Recognition of a Paraperlucidibaca HPt domain-containing protein by an antibody Fv

Target, an HPt domain-containing protein from Paraperlucidibaca: MSNEIDLENDEEWLALVAGFRTHFWQTRVPELLTAWAEARELPQASWPADLKRSIHGIAGSAGLIGYDSLGSEARKVDRMWDVSTLSSEELMQGIEHLVECIVKVAGEQD

Starting Fv: VH: QVQLQQPGAELVQPGTSVRLSCKASGYNTQYLNSHWVKQRPGQGLEWIGEILPVNDKINYNEKFKTKATLTVDKSSSTAYMQLSSLTSEDSAVYYCTRSPVYNGVLEYWGQGTLVTVSA VL: DIQMTQSPASLSASVGETVTITCRASGNIGIRLAWYQQKQGKSPQLLVYNANRLADGVPSRFSGSESGTQYSLKINSLQPEDFGSYYCQHYYSRPFTFGSGTKLELK

Structure prediction before any mutation:
């Protein structure tokens, strides 16, 4: 195994992770914030499908880019959404908490 | 700690316009919605409107839609409200407030600007 | 528009007493209700949000509750710093609206 191959693999992985982190903050987070801002004003039955998809996407991807706690919180909300016996207020509070955690992580990047 | 700075007072003439400012510090403005609230002496509080930074959407209370114009300068973390065609009914304290994007509650308040409209 | 009917308009009480202030919403607002304290000459400060959650730094003698469209702020064992005006406010739908306020005065 050559040193060039090892360095290239590490650099390629770091660049890939950096690209996913950029996409997370520039695309995924704003999409969630926009969807949540719209959904808060509506009954749950009228919530846009892209809200759930946005949360599901964060649940699947945040751990890969080093945000394990965000990934865990997003998976909790994703599972809450699938449970038919939870009230809409409980789900709303779960989403509020997830977004609050995201905002806290954003502050830590400084 | 989030802090909102407003000028203390503005004395203005009827029929003119005034622009009130609200400079924020200690936060990332991307994650706080900007609101304005009116309080006349001895009276309660009225919500004027908001700007959502995520998409720059502005929601006005219909009562204020032709009176107030809301803007935000994101580079300076400053919110503005212009009040037009001033009358004595516009004499009031005007608060800027901010709400976290996740819960919408008016958590942070400026000290208020007293606007006095007199001839 | 949803209106908040707040009572009482004024209340006299002594240090150490327990008081309750109420608001009734004209429509269903769920948990989207906040309580604010405004001391003379100062801006409002958040006390309670989501009907029963205390804001950071608010003493535990404050509590919020809901029953249907009626919301209550309870202050146990009043302290000298608790006198002032109190407002409820909903943030369920636009426009947001406030109750007319309750002035809590030292007896």
């Amino acid at each position: 195994m050559s040193n060039e191959i090892d360095l290239e693999n590490d650099e390629e992985w770091l660049a890939l992770v950096a690209g996913f982190r950029t996409h997370f903050w520039q695309t995924r987070v704003p999409e969630l914030l926009t969807a949540w801002a719209e959904a808060r004003e509506l009954p749950q039955a009228s919530w846009p499908a892209d809200l759930k998809r946005s949360i599901h996407g964060i649940a699947g991807s945040a751990g890969l880019i080093g945000y394990d706690s965000l990934g865990s919180e997003a998976r909790k909300v994703d599972r809450m959404w699938d449970v038919s016996t939870l009230s809409s207020e409980e789900l709303m509070q779960g989403i509020e908490h997830l977004v609050e955690c995201i905002v806290k992580v954003a502050g830590e990047q400084d | 700690q989030v802090q909102l700075q407003q000028p203390g007072a503005e004395l203005v003439q009827p029929g003119t316009s005034v622009r009130l400012s609200c400079k924020a510090s200690g936060y990332n403005t991307q994650y706080l919605n900007s609101h304005w609230v009116k309080q006349r002496p001895g009276q309660g509080l009225e919500w004027i409107g908001e700007i959502l930074p995520v998409n720059d959407k502005i929601n006005y209370n219909e009562k204020f839609k032709t009176k107030a114009t809301l803007t935000v300068d994101k580079s300076s973390s400053t919110a503005y409200m212009q009040l037009s065609s001033l009358t004595s009914e516009d004499s009031a304290v005007y608060y800027c407030t901010r709400s976290p994007v996740y819960n919408g509650v008016l958590e942070y308040w400026g000290q208020g600007t007293l606007v006095t409209v007199s001839a | 528009d949803i209106q908040m009917t707040q009572s009482p308009a004024s209340l006299s009480a002594s240090v150490g007493e327990t008081v309750t202030i109420t608001c009734r919403a004209s429509g269903n607002i769920g948990i989207r209700l906040a309580w604010y304290q405004q001391k003379q000459g100062k801006s409002p400060q958040l006390l309670v949000y989501n009907a029963n959650r205390l804001a950071d730094g608010v003493p535990s003698r404050f509590s919020g509750s809901e029953s249907g469209t009626q919301y209550s702020l309870k202050i146990n064992s009043l302290q000298p710093e608790d006198f002032g005006s109190y407002y409820c406010q909903h943030y369920y739908s636009r426009p947001f609206t406030f109750g007319s306020g309750t002035k809590l005065e030292l007896k």

The site is helical. It combines a largely nonpolar patch (L33, V99, V103, A106), the charged neighbours R40 and E41, and an acidic stretch (E89, E96, E100). Initially, VH Y31 and VH V54 meet target L33, VH Y102 lies along target E96, V99 and E100, and VL R32 and VL R94 pair with target E96 and E41, respectively.

All structures and binding outcomes here come from computation, not experiment. Numbering is sequential along each chain, and residues without a VH or VL label belong to the target. Each mutant is compared with the parent sequence, the best design up to that point.

The swap Y to F at VH position 102, in CDR-H3, is predicted to be damaging. Phenylalanine keeps the backbone hydrogen bond to W36 and the contacts with V99 and E100, but loses E96, while VH V54 slips away from P30. The tyrosine hydroxyl probably suits the acidic edge of this surface.

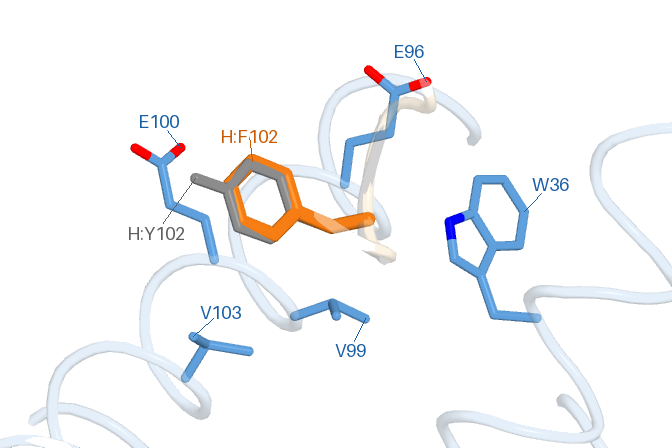
VH Y102F beside target W36, E96, V99, E100 and V103, with the old side chain gray, the new one orange and target residues blue. Only one of the repeated predictions is pictured each time, with dashes for its possible hydrogen bonds; the discussion ignores those that don't recur across predictions.

Changing G to R at VH position 104 is expected to enhance affinity. Glycine only grazes R40, whereas arginine forms a salt bridge with E41, despite approaching the like charge of R40. VH E50 no longer crowds E41, and VL R32 gains a salt bridge with E89. These improved pairings plausibly outweigh the lost hydrogen bond between VH Y102 and W36. This mutant becomes the parent sequence.

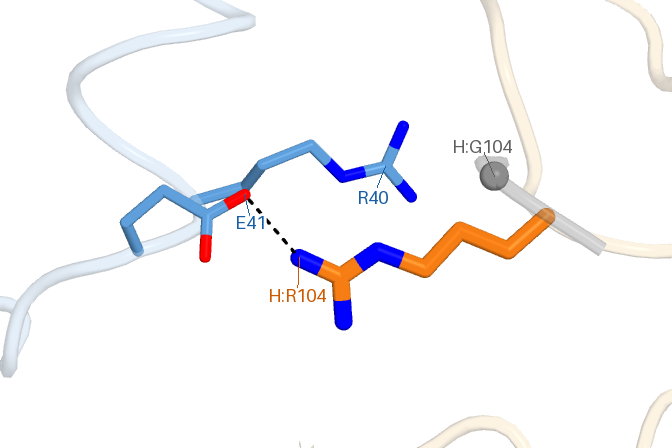
VH G104R with target R40 and E41.

A mutant combining Y to L at VH position 31 with R to P at VH position 104 is predicted to be severely damaging. The tyrosine's contacts with L33, V103 and A106 and the arginine's salt bridge are both at stake, but the complex cannot be modelled reliably. Proline may distort CDR-H3, though neither swap can be singled out.

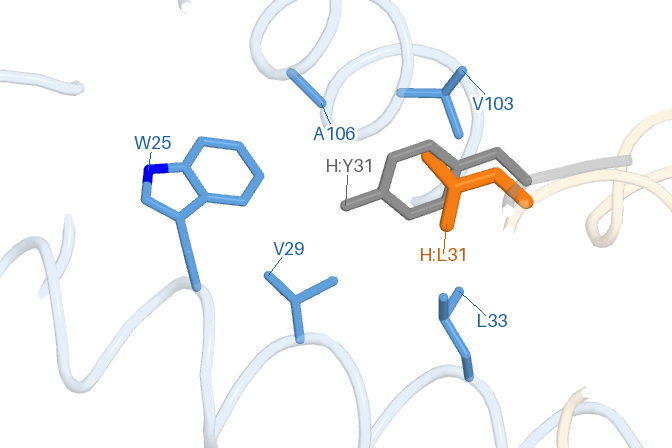
VH Y31L near target W25, L33, V103 and A106.

Together, V to L at VH position 101 and I to K at VL position 31 are expected to reduce affinity sharply. Leucine keeps the backbone hydrogen bond to R40 and adds contact with L33. Lysine gives up the isoleucine's contact with Q93 and finds no lasting partner, despite the acidic surface nearby. These modest changes do not explain so large a decline.

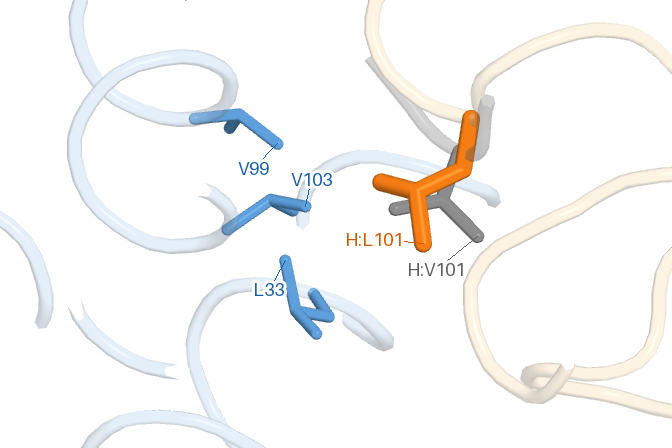
VH V101L with target L33, V99 and V103.

Replacing R with V at VL position 32, in CDR-L1, is predicted to be tolerated, with little net change. The salt bridges to E89 and E96 disappear, but so does the proximity to positively charged R40. Valine and VL I31 settle against M92, and VH Y102 and VH N103 regain backbone hydrogen bonds. Nonpolar contact and hydrogen bonding apparently compensate for the lost charge pairs. The parent sequence keeps its arginine.

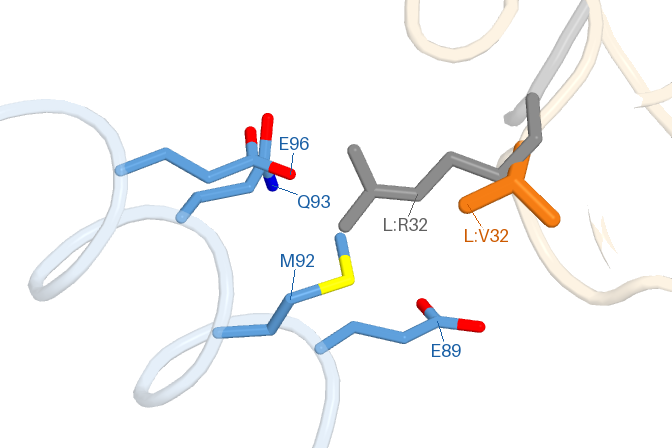
VL R32V with target E89, M92, Q93 and E96.

Pairing R to K at VL position 32 with R to Q at VL position 53 is expected to hurt. Lysine holds E96 but not E89, perhaps because its compact amino group spans less than a guanidinium group. VL position 53 has no persistent target contact with either side chain. Elsewhere, VL I31 loses Q93 and VH Y27 loses V103.

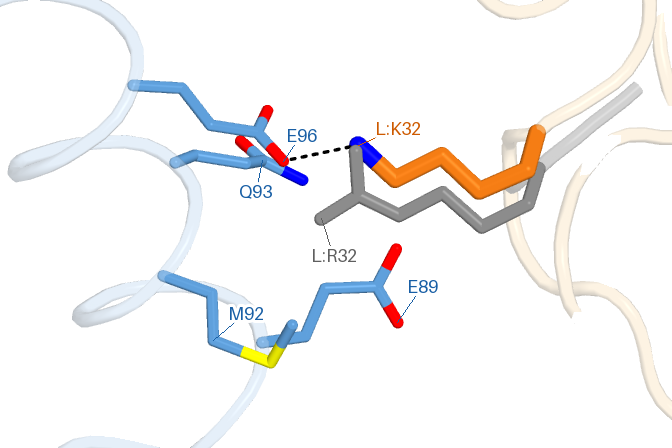
VL R32K, from the mutant also carrying VL R53Q, with target E89, M92, Q93 and E96.

The same R to K swap at VL position 32, now with R to G at VL position 53, is likewise predicted to be damaging. Again lysine pairs only with E96, and VH Y27 leaves V103. The repetition casts suspicion on lysine, but both mutants also remove a positive charge at VL position 53, which could matter at a distance on this acidic target.

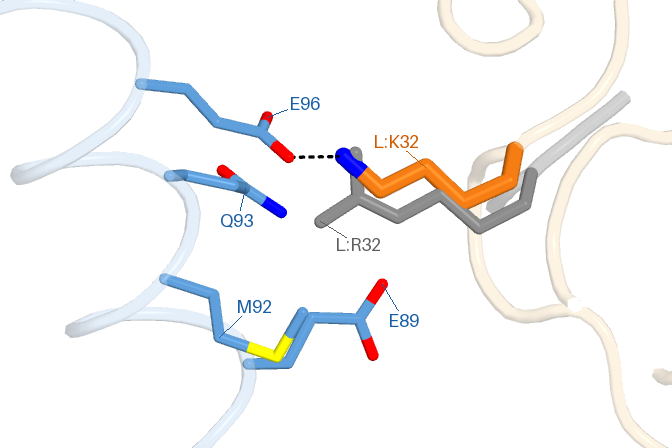
VL R32K, from the mutant also carrying VL R53G, with target E89, M92, Q93 and E96.

Combining N to D at VH position 33 with R to L at VL position 94 is predicted to be advantageous. Asparagine has no regular partner, whereas aspartate forms a salt bridge with R40. Leucine abandons the arginine's salt bridge with E41 and makes no stable contact. Meanwhile VH N28 replaces VH Y27 against V103 and hydrogen bonds to the backbone of V103 and G107. A better charge balance around R40 is a plausible explanation, although the swaps are not tested separately. Both enter the parent sequence.

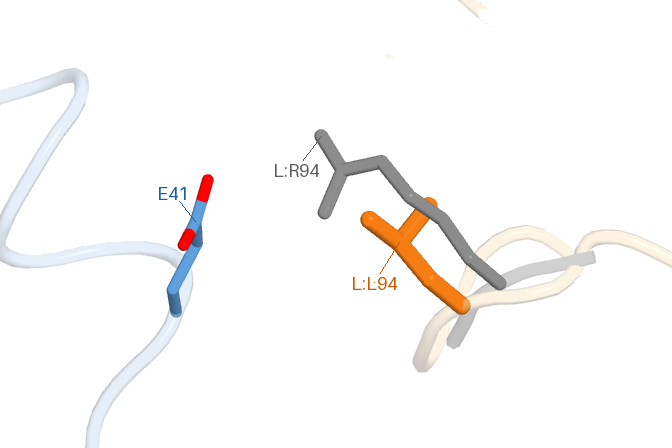
VL R94L with target E41.

With Y to M at VH position 31, in CDR-H1, the mutant is expected to lose affinity. Methionine still meets L33 and V103 but no longer touches A106. A flexible chain seems to cover this nonpolar patch less fully than the broad tyrosine ring.

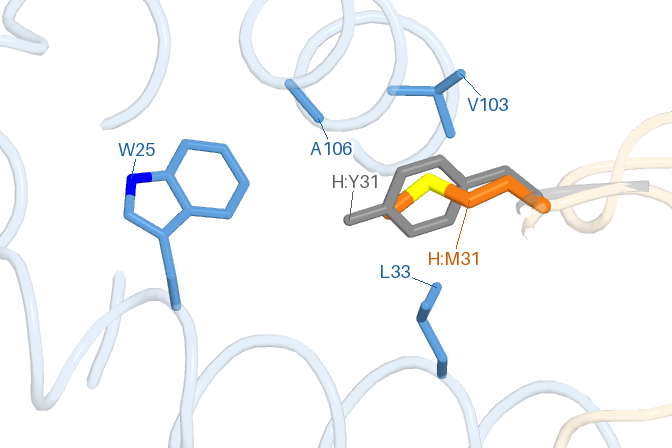
VH Y31M with target W25, L33, V103 and A106.

Exchanging N for R at VH position 55, in CDR-H2, is expected to hurt. Asparagine only brushes A37 and E38, while arginine lies against both and T34 as well. However, it forms no salt bridge with E38, and VH N28 loses its hydrogen bond to G107. The added contact may not repay the cost of confining a long, charged side chain.

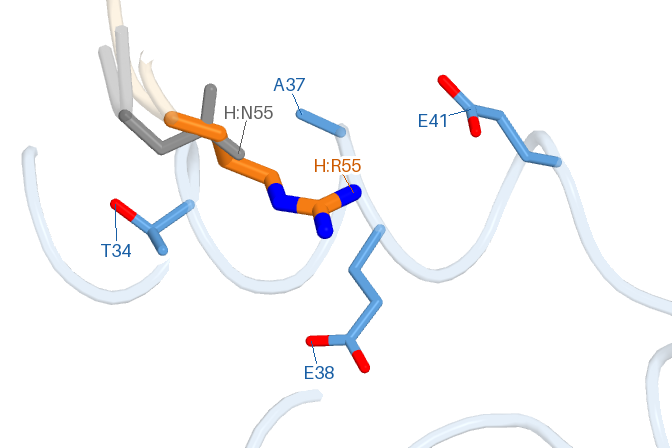
VH N55R with target T34, A37, E38 and E41.

A mutant with R to L at VH position 104 and R to K at VL position 32 is predicted to be damaging. In the current parent sequence, VH R104 rests against R40, and it is VH K57 that pairs with E41. Leucine touches R40 and E41 without repulsion, but the VH K57 salt bridge is lost. Lysine trades the salt bridges with E89 and E96 for contact with M92 and a hydrogen bond to the R40 backbone. Weaker charge pairing may be responsible, through either swap or both.

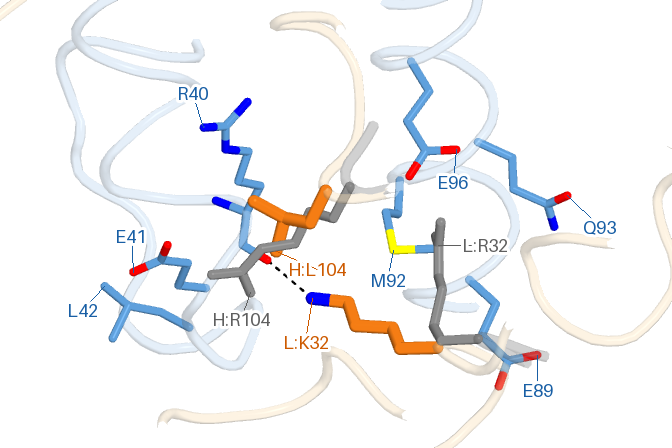
VH R104L and VL R32K with target R40, E41, E89, M92 and E96.

The swap Y to V at VH position 31 is expected to reduce affinity. Valine touches V103 but falls short of L33 and A106, and nearby VH N28 loses its hold on V103 and G107. As with methionine, nonpolar character alone appears insufficient without the ring's size and shape.

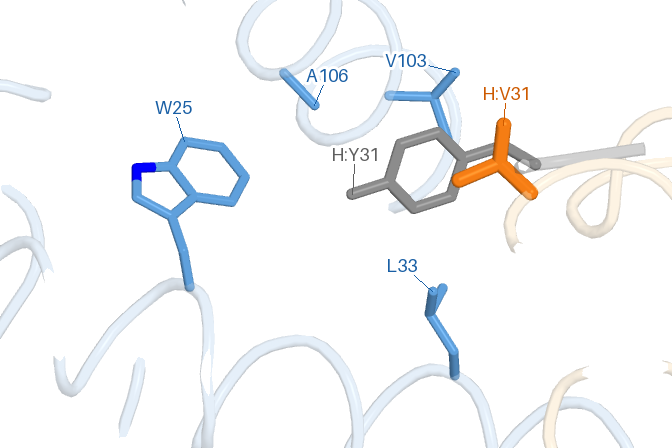
VH Y31V with target W25, L33, V103 and A106.

Changing R to H at VL position 32 is predicted to be damaging. Histidine, shorter and mostly uncharged, exchanges the salt bridges with E89 and E96 for contact with M92. Valine makes a similar exchange at little cost in an earlier parent sequence, so lost charge is an incomplete explanation. Here no compensating hydrogen bonds appear, and VH N28 loses some of its grip.

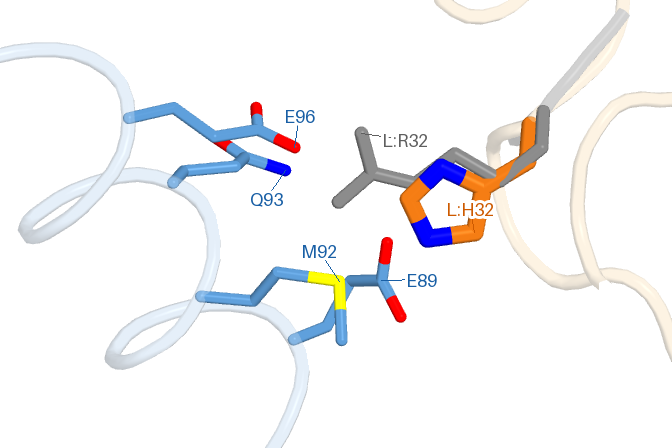
VL R32H with target E89, M92, Q93 and E96.

At VH position 54, V to L is expected to hurt. Valine fits against L33 and T34, while leucine keeps only L33. VH V101 gains a backbone hydrogen bond to W36, but VH N28 loses its bond to G107. The shorter, beta-branched side chain probably matches this helix surface better.

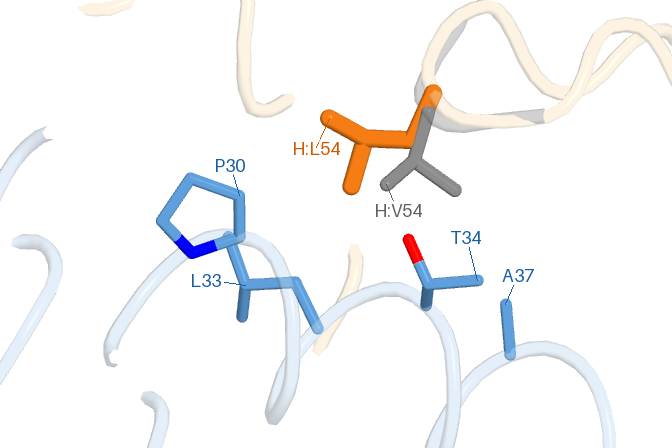
VH V54L with target P30, L33, T34 and A37.

Introducing Y to F at VH position 31 alongside P to E at VH position 100 is predicted to be damaging. Phenylalanine preserves the contacts with L33, V103 and A106. Proline only skims R40 and glutamate only skims V103, but VH Y102 loses its backbone hydrogen bond to W36. Removing proline may loosen CDR-H3, although a cost from the missing tyrosine hydroxyl cannot be excluded.

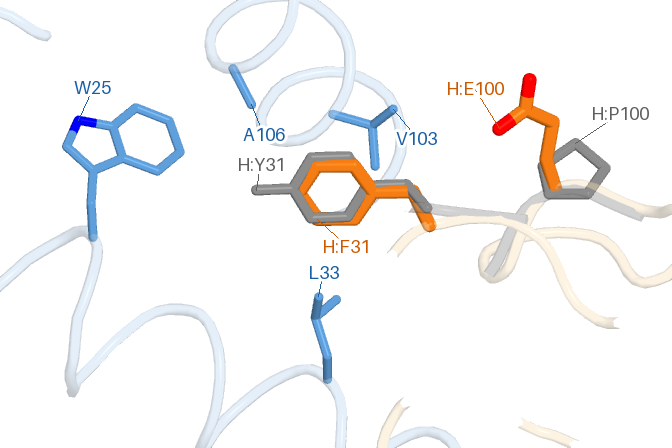
VH Y31F and VH P100E with target W25, L33, V103 and A106.

The best design overall carries N to D at VH position 33, G to R at VH position 104 and R to L at VL position 94. It is predicted to bind far better than the starting Fv, with moderate confidence in the modelled interface.

Final Fv: VH: QVQLQQPGAELVQPGTSVRLSCKASGYNTQYLDSHWVKQRPGQGLEWIGEILPVNDKINYNEKFKTKATLTVDKSSSTAYMQLSSLTSEDSAVYYCTRSPVYNRVLEYWGQGTLVTVSA VL: DIQMTQSPASLSASVGETVTITCRASGNIGIRLAWYQQKQGKSPQLLVYNANRLADGVPSRFSGSESGTQYSLKINSLQPEDFGSYYCQHYYSLPFTFGSGTKLELK

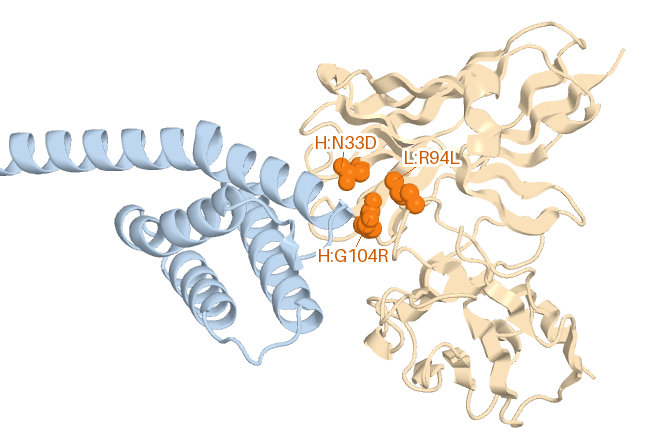
The final complex, with the target pale blue, the binder pale orange and the side chains that differ from the start as orange spheres.

For this target, the predictions favor tyrosine at VH position 31 to span L33, V103 and A106, tyrosine at VH position 102 to lie between nonpolar and acidic residues, and compact valine at VH position 54 against L33 and T34. Around R40 and E41 they favor mixed charges: VH D33 pairing with R40, VH K57 with E41, and VH R104 alongside, with VL L94 accompanying the aspartate. Backbone hydrogen bonds from CDR-H3 to W36 and R40, and bonds from VH N28 to the backbone of V103 and G107, complete the heavy-chain interface. Arginine at VL position 32 suits E89 and E96, though valine is tolerated in the one setting tried.

The predictions disfavor nonaromatic replacements at VH position 31, removal of the VH Y102 hydroxyl, leucine at VH position 54, arginine at VH position 55 and histidine at VL position 32. Lysine at VL position 31 or 32, leucine at VH position 101, and swaps that add or remove proline in CDR-H3 also warrant caution, although they appear only in combination with other swaps.